Substitutions in a minibinder against a Tenacibaculum M23 family metallopeptidase

The surface covered by the binder consisted mostly of loops, including an extended stretch near the target's N terminus and part of its C-terminal tail. The target was an M23 family metallopeptidase from Tenacibaculum, possibly a single domain of it, and the minibinder had 81 residues. All structures were predicted, and every binding outcome was computed from them rather than measured.

Target sequence: MKSPLQPIITRGKDATGNGWYGARRGNRKHEGVDFVGVPGQKVFACVDGRVRIGNVYAYSTKMKLVELKNNTYKVKQMYVQPTVKNGQMVKAGDVIGTLQDVATFHGSNNMKPHCHVGVWKHGLLTDPEPLIIPCSCLNV

Starting binder sequence: GVVTQDIPVFLSGEFVNVKFVIPYEEDKIIKKTFYIKVKGVKYRIEQINKLIGDEVYVSARIYNAKTGDLLYKIRFAVKLN

Folding the sequences together gives this model.
Amino acid sequence: MKSPLQPIITRGKDATGNGWYGARRGNRKHEGVDFVGVPGQKVFACVDGRVRIGNVYAYSTKMKLVELKNNTYKVKQMYVQPTVKNGQMVKAGDVIGTLQDVATFHGSNNMKPHCHVGVWKHGLLTDPEPLIIPCSCLNV
Amino acid sequence: GVVTQDIPVFLSGEFVNVKFVIPYEEDKIIKKTFYIKVKGVKYRIEQINKLIGDEVYVSARIYNAKTGDLLYKIRFAVKLN
Repeated sequence: MKSPLQPIITRGKDATGNGWYGARRGNRKHEGVDFVGVPGQKVFACVDGRVRIGNVYAYSTKMKLVELKNNTYKVKQMYVQPTVKNGQMVKAGDVIGTLQDVATFHGSNNMKPHCHVGVWKHGLLTDPEPLIIPCSCLNV
Repeated sequence: GVVTQDIPVFLSGEFVNVKFVIPYEEDKIIKKTFYIKVKGVKYRIEQINKLIGDEVYVSARIYNAKTGDLLYKIRFAVKLN
């Protein structure tokens, strides 16, 4: 898989909790990884797949997601203003949109603008980090 | 060898271009720690650098220097000219 943003920055602790897969969220766990970026920054497709555009929240159309689906993976890339269309085929690393400002949407001074990435492998929720970031430098 | 790279990071409520000064050597992993201050808050930055082919791979972590909280994991590569 490819990173949704460059450089690769994943958020750790802030007032909303850790940004890594499995981080505690009250009675639930974080279902993806938060990739930090600058609003307006280009967002890249994590996988080859067919595009579906959706809304992150049921109550608003302002925060958008791009979902990519292939035979193995479904990947949701949240807080992305799409530059692609529903049904479009993309390759990993293609530009799919620009990063939205989720912090301003929530009126938060301490939330870090980010692209949330959720991954399902054959329909099973899976940690995106080892798929996207196979970096041996972390394990020196 | 040494290369530099600016990385935009959200610190103390604003985006800051953190300047990485990145030493590297053939067949060695180089570790370096440096500090920055943004609006009175001190951050500790650890980098682990490895030359692979013609690129220097950097794995970095940013901590709040006072609390020890890990705030970011950062990974990038710098292509040598």

Initially, the binder's sixth strand and the preceding loop formed backbone hydrogen bonds with target Ile8, Thr10, Gly12 and Lys13. Each round modified the best design so far, called the reference.

In round 1, the binder was altered by Y57H, and its predicted grip stayed about as it was. On strand 5, tyrosine had only grazed target Cys137, and histidine grazed Cys135 instead, suggesting a peripheral position. The salt bridge from binder Lys73 to target Glu129 disappeared, while new contacts formed with the tail. The substitution was not kept.

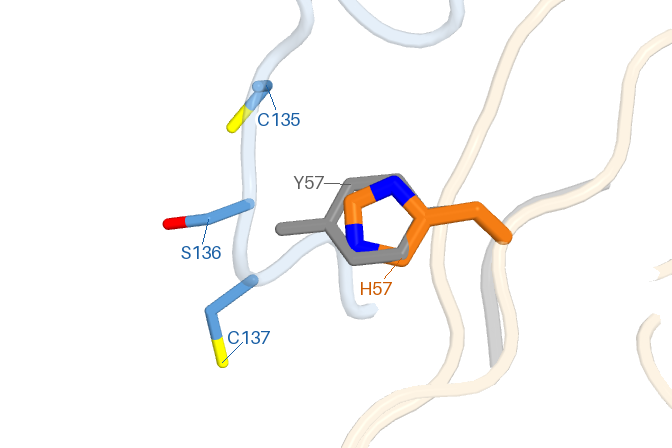
Y57H, with the old side chain in gray, the new one in orange, and target Cys135, Ser136 and Cys137 in blue. Throughout, dashed lines are the polar contacts of just the one model drawn; some don't hold up in repeat predictions, and the text doesn't count them.

Were the binder to take on I48V, as in round 2, the expected result would be little change in binding. On strand 4, valine rested against target Val140 as isoleucine had, so the extra carbon seemed dispensable. The starting design remained the reference.

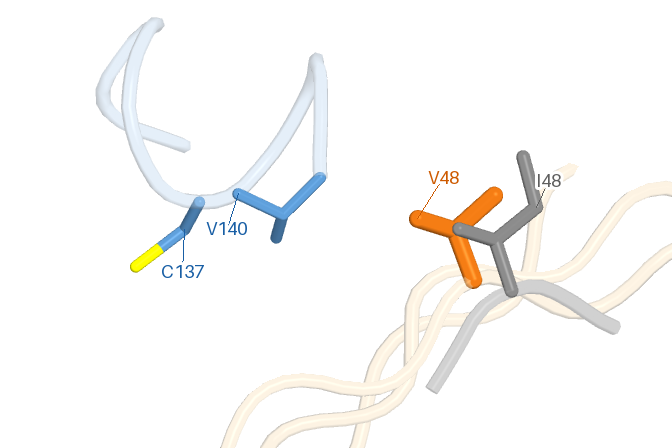
I48V beside target Cys137 and Val140.

Carrying K73F in round 3, the modelled complex appeared less stable than the reference. Binder Lys73 had paired its backbone with target Thr10, lain against Trp20 and formed a salt bridge with Glu129. A rigid, uncharged ring may suit this partly polar site poorly, but the variant could not be placed reliably, leaving the cause uncertain.

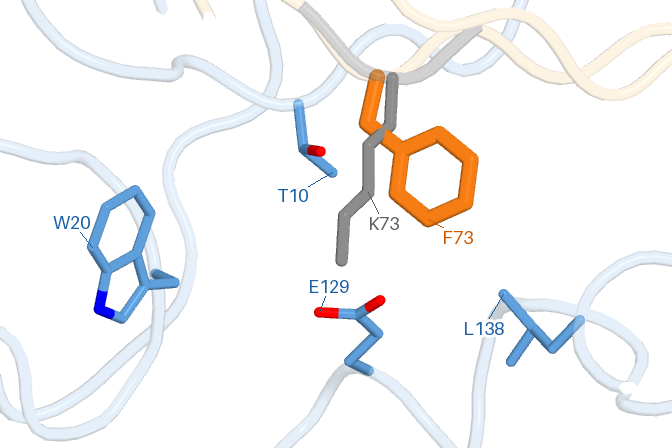
K73F with target Thr10, Trp20, Glu129 and Leu138.

The I7K/R75V mutant of round 4 looked like a step backward in predicted binding. Binder Ile7 had covered target Pro7, while binder Arg75 had paired with the backbone of target Ile8 and reached Ile133 and Leu138. Adding charge at one nonpolar contact and shortening another could each have hurt, but no dependable binding arrangement emerged.

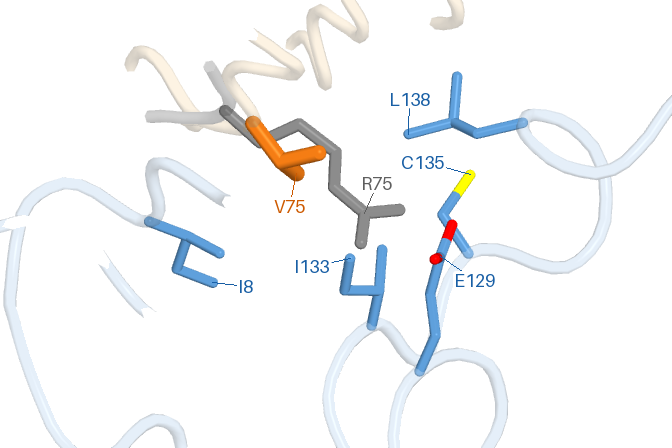
R75V with target Ile8, Glu129, Ile133 and Leu138.

With I30Y/L70F in round 5, the binder was predicted to bind far more avidly, and it became the reference. In the loop before strand 6, Phe70 kept leucine's backbone bond to target Lys13 and its contact with Trp20, and added packing against Gly12. Glycine leaves backbone exposed, which plausibly suits a flat ring. Binder position 30, on strand 3, made no persistent contact in either form, but the binder shifted, and neither substitution could be credited alone.

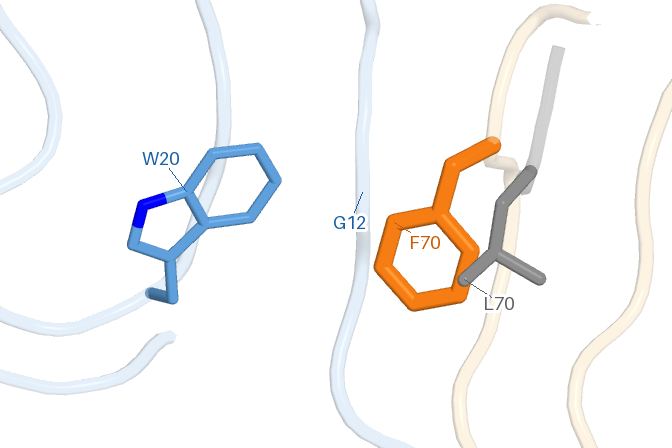
L70F beside target Gly12 and Trp20.

In round 6, Y72H left the computed hold on the target looser than that of the new reference. Binder Tyr72, on strand 6, had lain against target Ile9, Val36 and Lys112. The smaller histidine no longer reached Val36 and perhaps filled the site less well, although binder Phe10 and Phe15 gained contacts nearby.

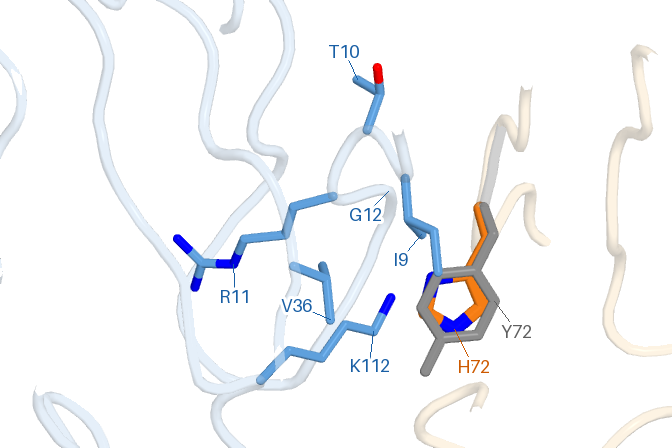
Y72H among target residues including Ile9, Val36 and Lys112.

The binder was altered by L71E in round 7, and its predicted grip was loosened. On strand 6, glutamate retained the backbone pairing with target Gly12 and added a salt bridge and a backbone hydrogen bond to Lys112 as the binder shifted. These apparently favorable contacts did not explain the loss.

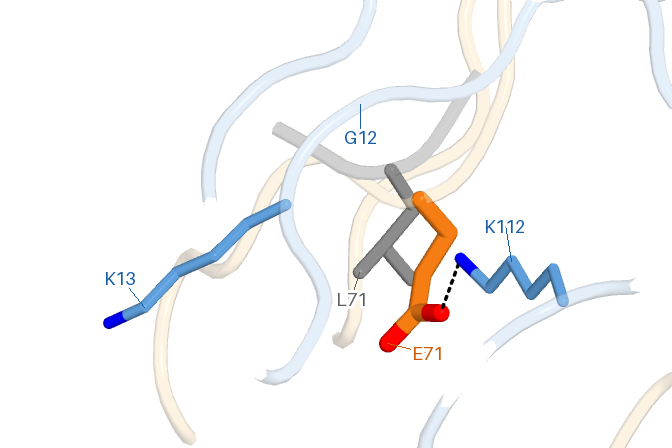
L71E with target Gly12, Lys13 and Lys112.

Were the binder to take on F70H/K73Y/K79S, as in round 8, the predicted result would be a large loss of binding. Binder His70 kept its backbone bond but lacked phenylalanine's packing against target Gly12 and Trp20. Binder Tyr73 gave up the salt bridge to target Glu129, and Ser79 lost a marginal contact with target Ser136. The first two changes seemed the likelier causes, though none was isolated.

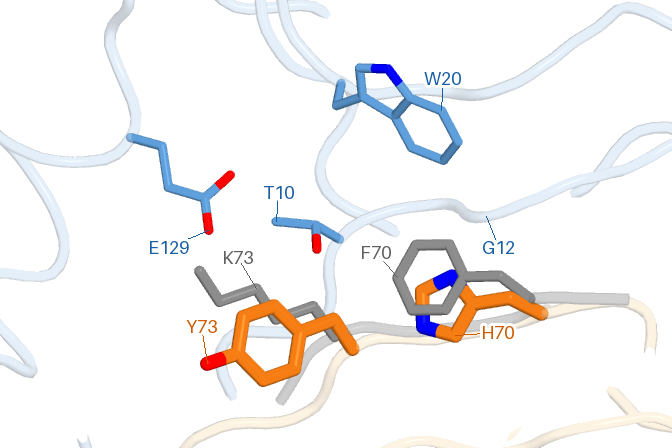
K73Y and F70H with target Thr10, Gly12, Trp20 and Glu129.

Carrying N49D/L71E/Y72H in round 9, the modelled complex appeared more stable than the reference, and all three substitutions were kept. Binder Glu71 again paired with target Lys112, while His72 retained tyrosine's packing partners and added a hydrogen bond to the backbone of target Thr10. Binder Phe10 settled against target Met111, Lys112 and Pro113, although binder Phe70 left target Trp20.

L71E and Y72H had each been unfavorable alone on the same reference, so these neighbors may have depended on each other. Binder position 49, on strand 4, had no lasting target contact before or after, but an indirect contribution could not be excluded.

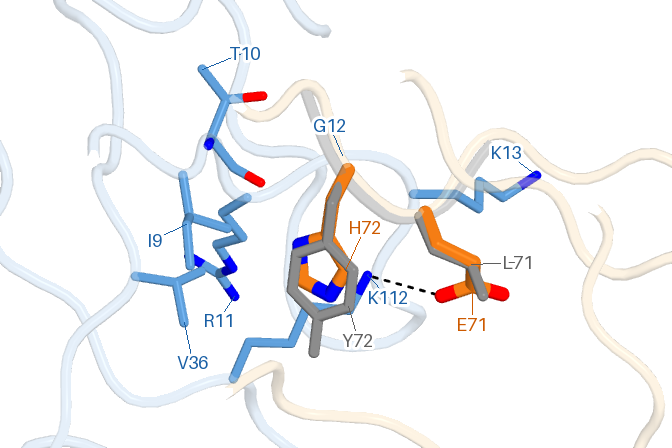
Y72H and L71E with target Ile9, Thr10, Gly12, Val36 and Lys112.

The F10L/H72W/F76I mutant of round 10 looked like a large step backward in predicted binding. It replaced the binder rings that had met target Met111 to Pro113 (Phe10) and Leu138 (Phe76), and put a bulky tryptophan where histidine had bonded to target Thr10. Lost packing and crowding were both plausible, but there was no trustworthy model of the complex to distinguish them.

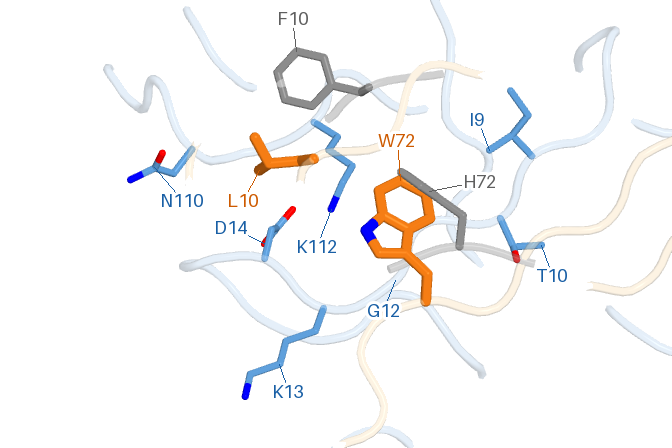
H72W and F10L with target Ile9, Thr10, Asn110 and Lys112.

With F15W in round 11, the binder was expected to bind far less avidly. On strand 2, tryptophan touched target Val36, Gly37, Val38 and Pro113, just as phenylalanine had. Elsewhere, however, binder Phe10 lost target Met111, and binder His72 lost its bond to target Thr10. The larger ring may have disturbed the surrounding fit.

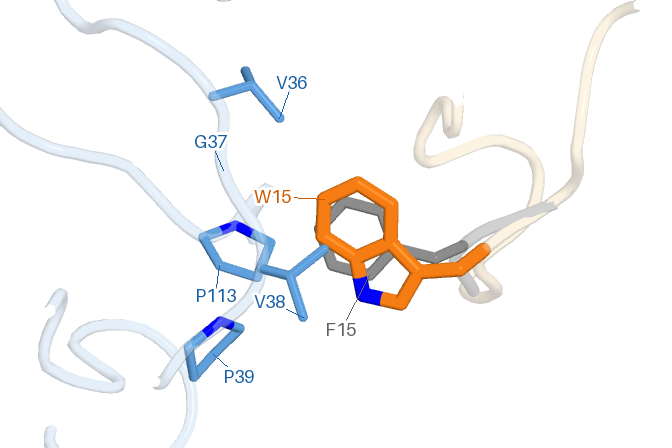
F15W with target Val36 to Pro39 and Pro113.

In round 12, E55K left the predicted hold far tighter, and this design became the reference. Binder Glu55, on strand 5, had hydrogen-bonded to target Ser136, whereas lysine made no persistent contact. The binder shifted, bringing its Lys50 against target Leu138 and its Lys73 and Arg75 against target Ile133, while losses included the backbone pairing of binder Glu71 with target Gly12. The benefit was probably indirect, perhaps through better seating against the tail.

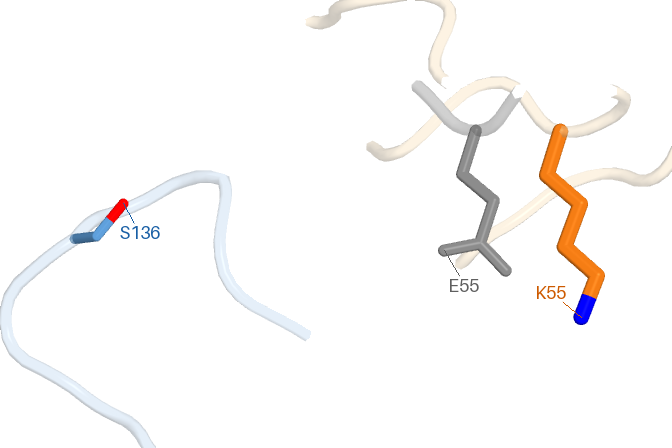
E55K beside target Ser136.

The binder was altered by I29T/I48T/D54N in round 13, and its computed grip was loosened. Binder Ile29, in a loop, had touched target Leu138, and binder Ile48 had touched both Cys137 and Leu138. Neither threonine maintained these contacts, consistent with the tail preferring nonpolar partners. Binder loop position 54 made no steady contact either way, and the individual effects were not separated.

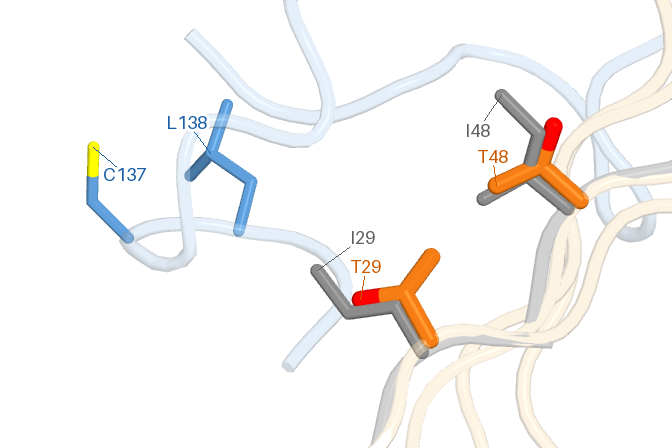
I48T and I29T with target Cys137 and Leu138.

Were the binder to take on Y57W/E71L/H72D, as in round 14, a loss of binding would be expected. The binder adopted a different orientation, with its formerly peripheral position 57 now against target Ile8, Ile133, Pro134 and Leu138. Binder Leu71 lacked the salt bridge to target Lys112, and Asp72 met target Gly12 and Lys13 instead of Ile9 and Lys112. The new tryptophan contacts apparently did not compensate for the rearrangement.

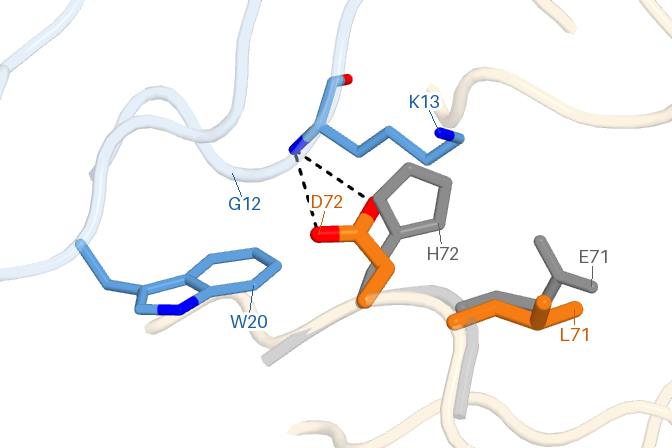
H72D and E71L with target Gly12, Lys13 and Trp20, the old binder laid onto the new pose.

Carrying E71L/H72Y in round 15, the modelled complex appeared far less stable than the reference. Restoring these starting residues recovered backbone pairing with target Gly12 and packing against Arg11 and Val36, but removed the Lys112 salt bridge and histidine's bond to Thr10. Binder Phe10 also lost target Met111. Because binder Asp49 remained, the result supported a contribution from the glutamate and histidine pair itself.

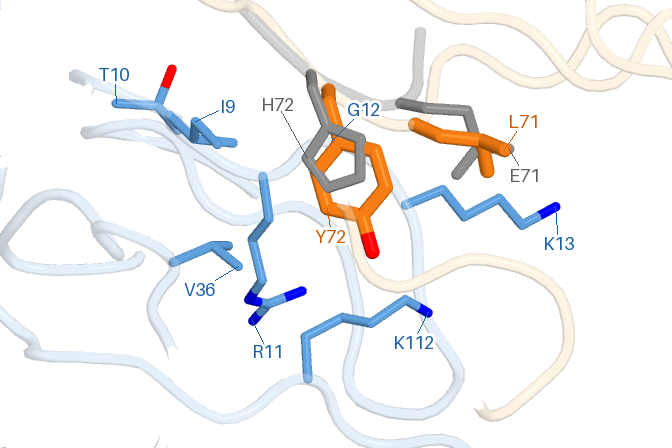
H72Y and E71L with target Ile9 to Lys13, Val36 and Lys112.

The I7S mutant of round 16 looked like a large step backward in predicted affinity. On strand 1, isoleucine had sat against target Pro7, whereas serine only brushed Pro7 and Ile9, and binder Phe10 again lost target Met111. A small polar group probably could not cover the proline ring, a reading compatible with the earlier variant containing I7K.

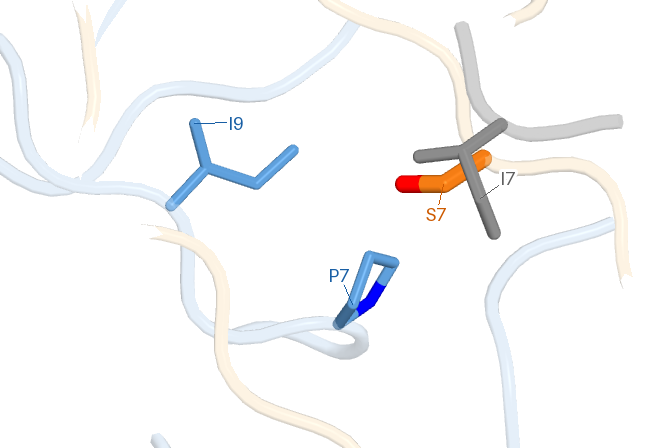
I7S beside target Pro7 and Ile9.

The best design overall was that of round 12, carrying I30Y/N49D/E55K/L70F/L71E/Y72H. It was predicted to bind far better than the starting design, with a confidently modelled interface.

Final binder sequence: GVVTQDIPVFLSGEFVNVKFVIPYEEDKIYKKTFYIKVKGVKYRIEQIDKLIGDKVYVSARIYNAKTGDFEHKIRFAVKLN

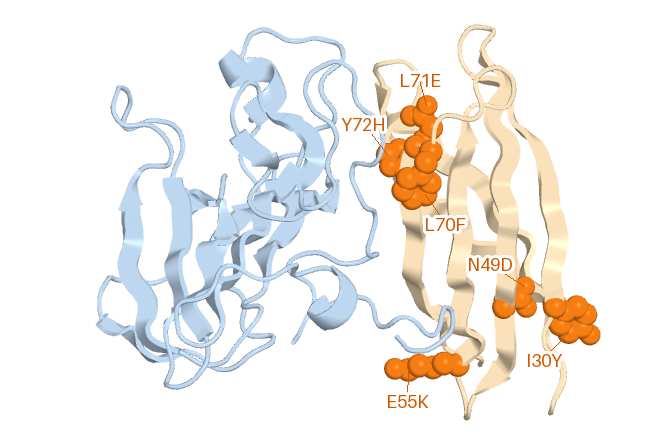
The final complex, with the target in pale blue, the binder in pale orange, and side chains that differ from the start as orange spheres.

The predictions favored a binder whose residues 70 to 75 ran along target Ile8 to Lys13, secured by backbone hydrogen bonds. The preferred side chains there were phenylalanine at 70 over target Gly12, glutamate at 71 for target Lys112 together with histidine at 72 for the Thr10 backbone, and long basic residues at 73 and 75, near target Glu129 and Ile133. The evidence for positions 70 and 75 came only from combined substitutions.

Around that segment, the models favored nonpolar cover: binder Ile7 on target Pro7, Phe10 on target Met111 to Pro113, Phe15 on target Val36 to Val38, and Ile29 and Ile48 on the target's tail. At binder position 55, lysine was preferred to glutamate despite making no lasting contact. The predictions argued against serine at 7, tryptophan at 15, aromatic residues at 73, polar replacements at 29 and 48 together, and introducing either Glu71 or His72 alone.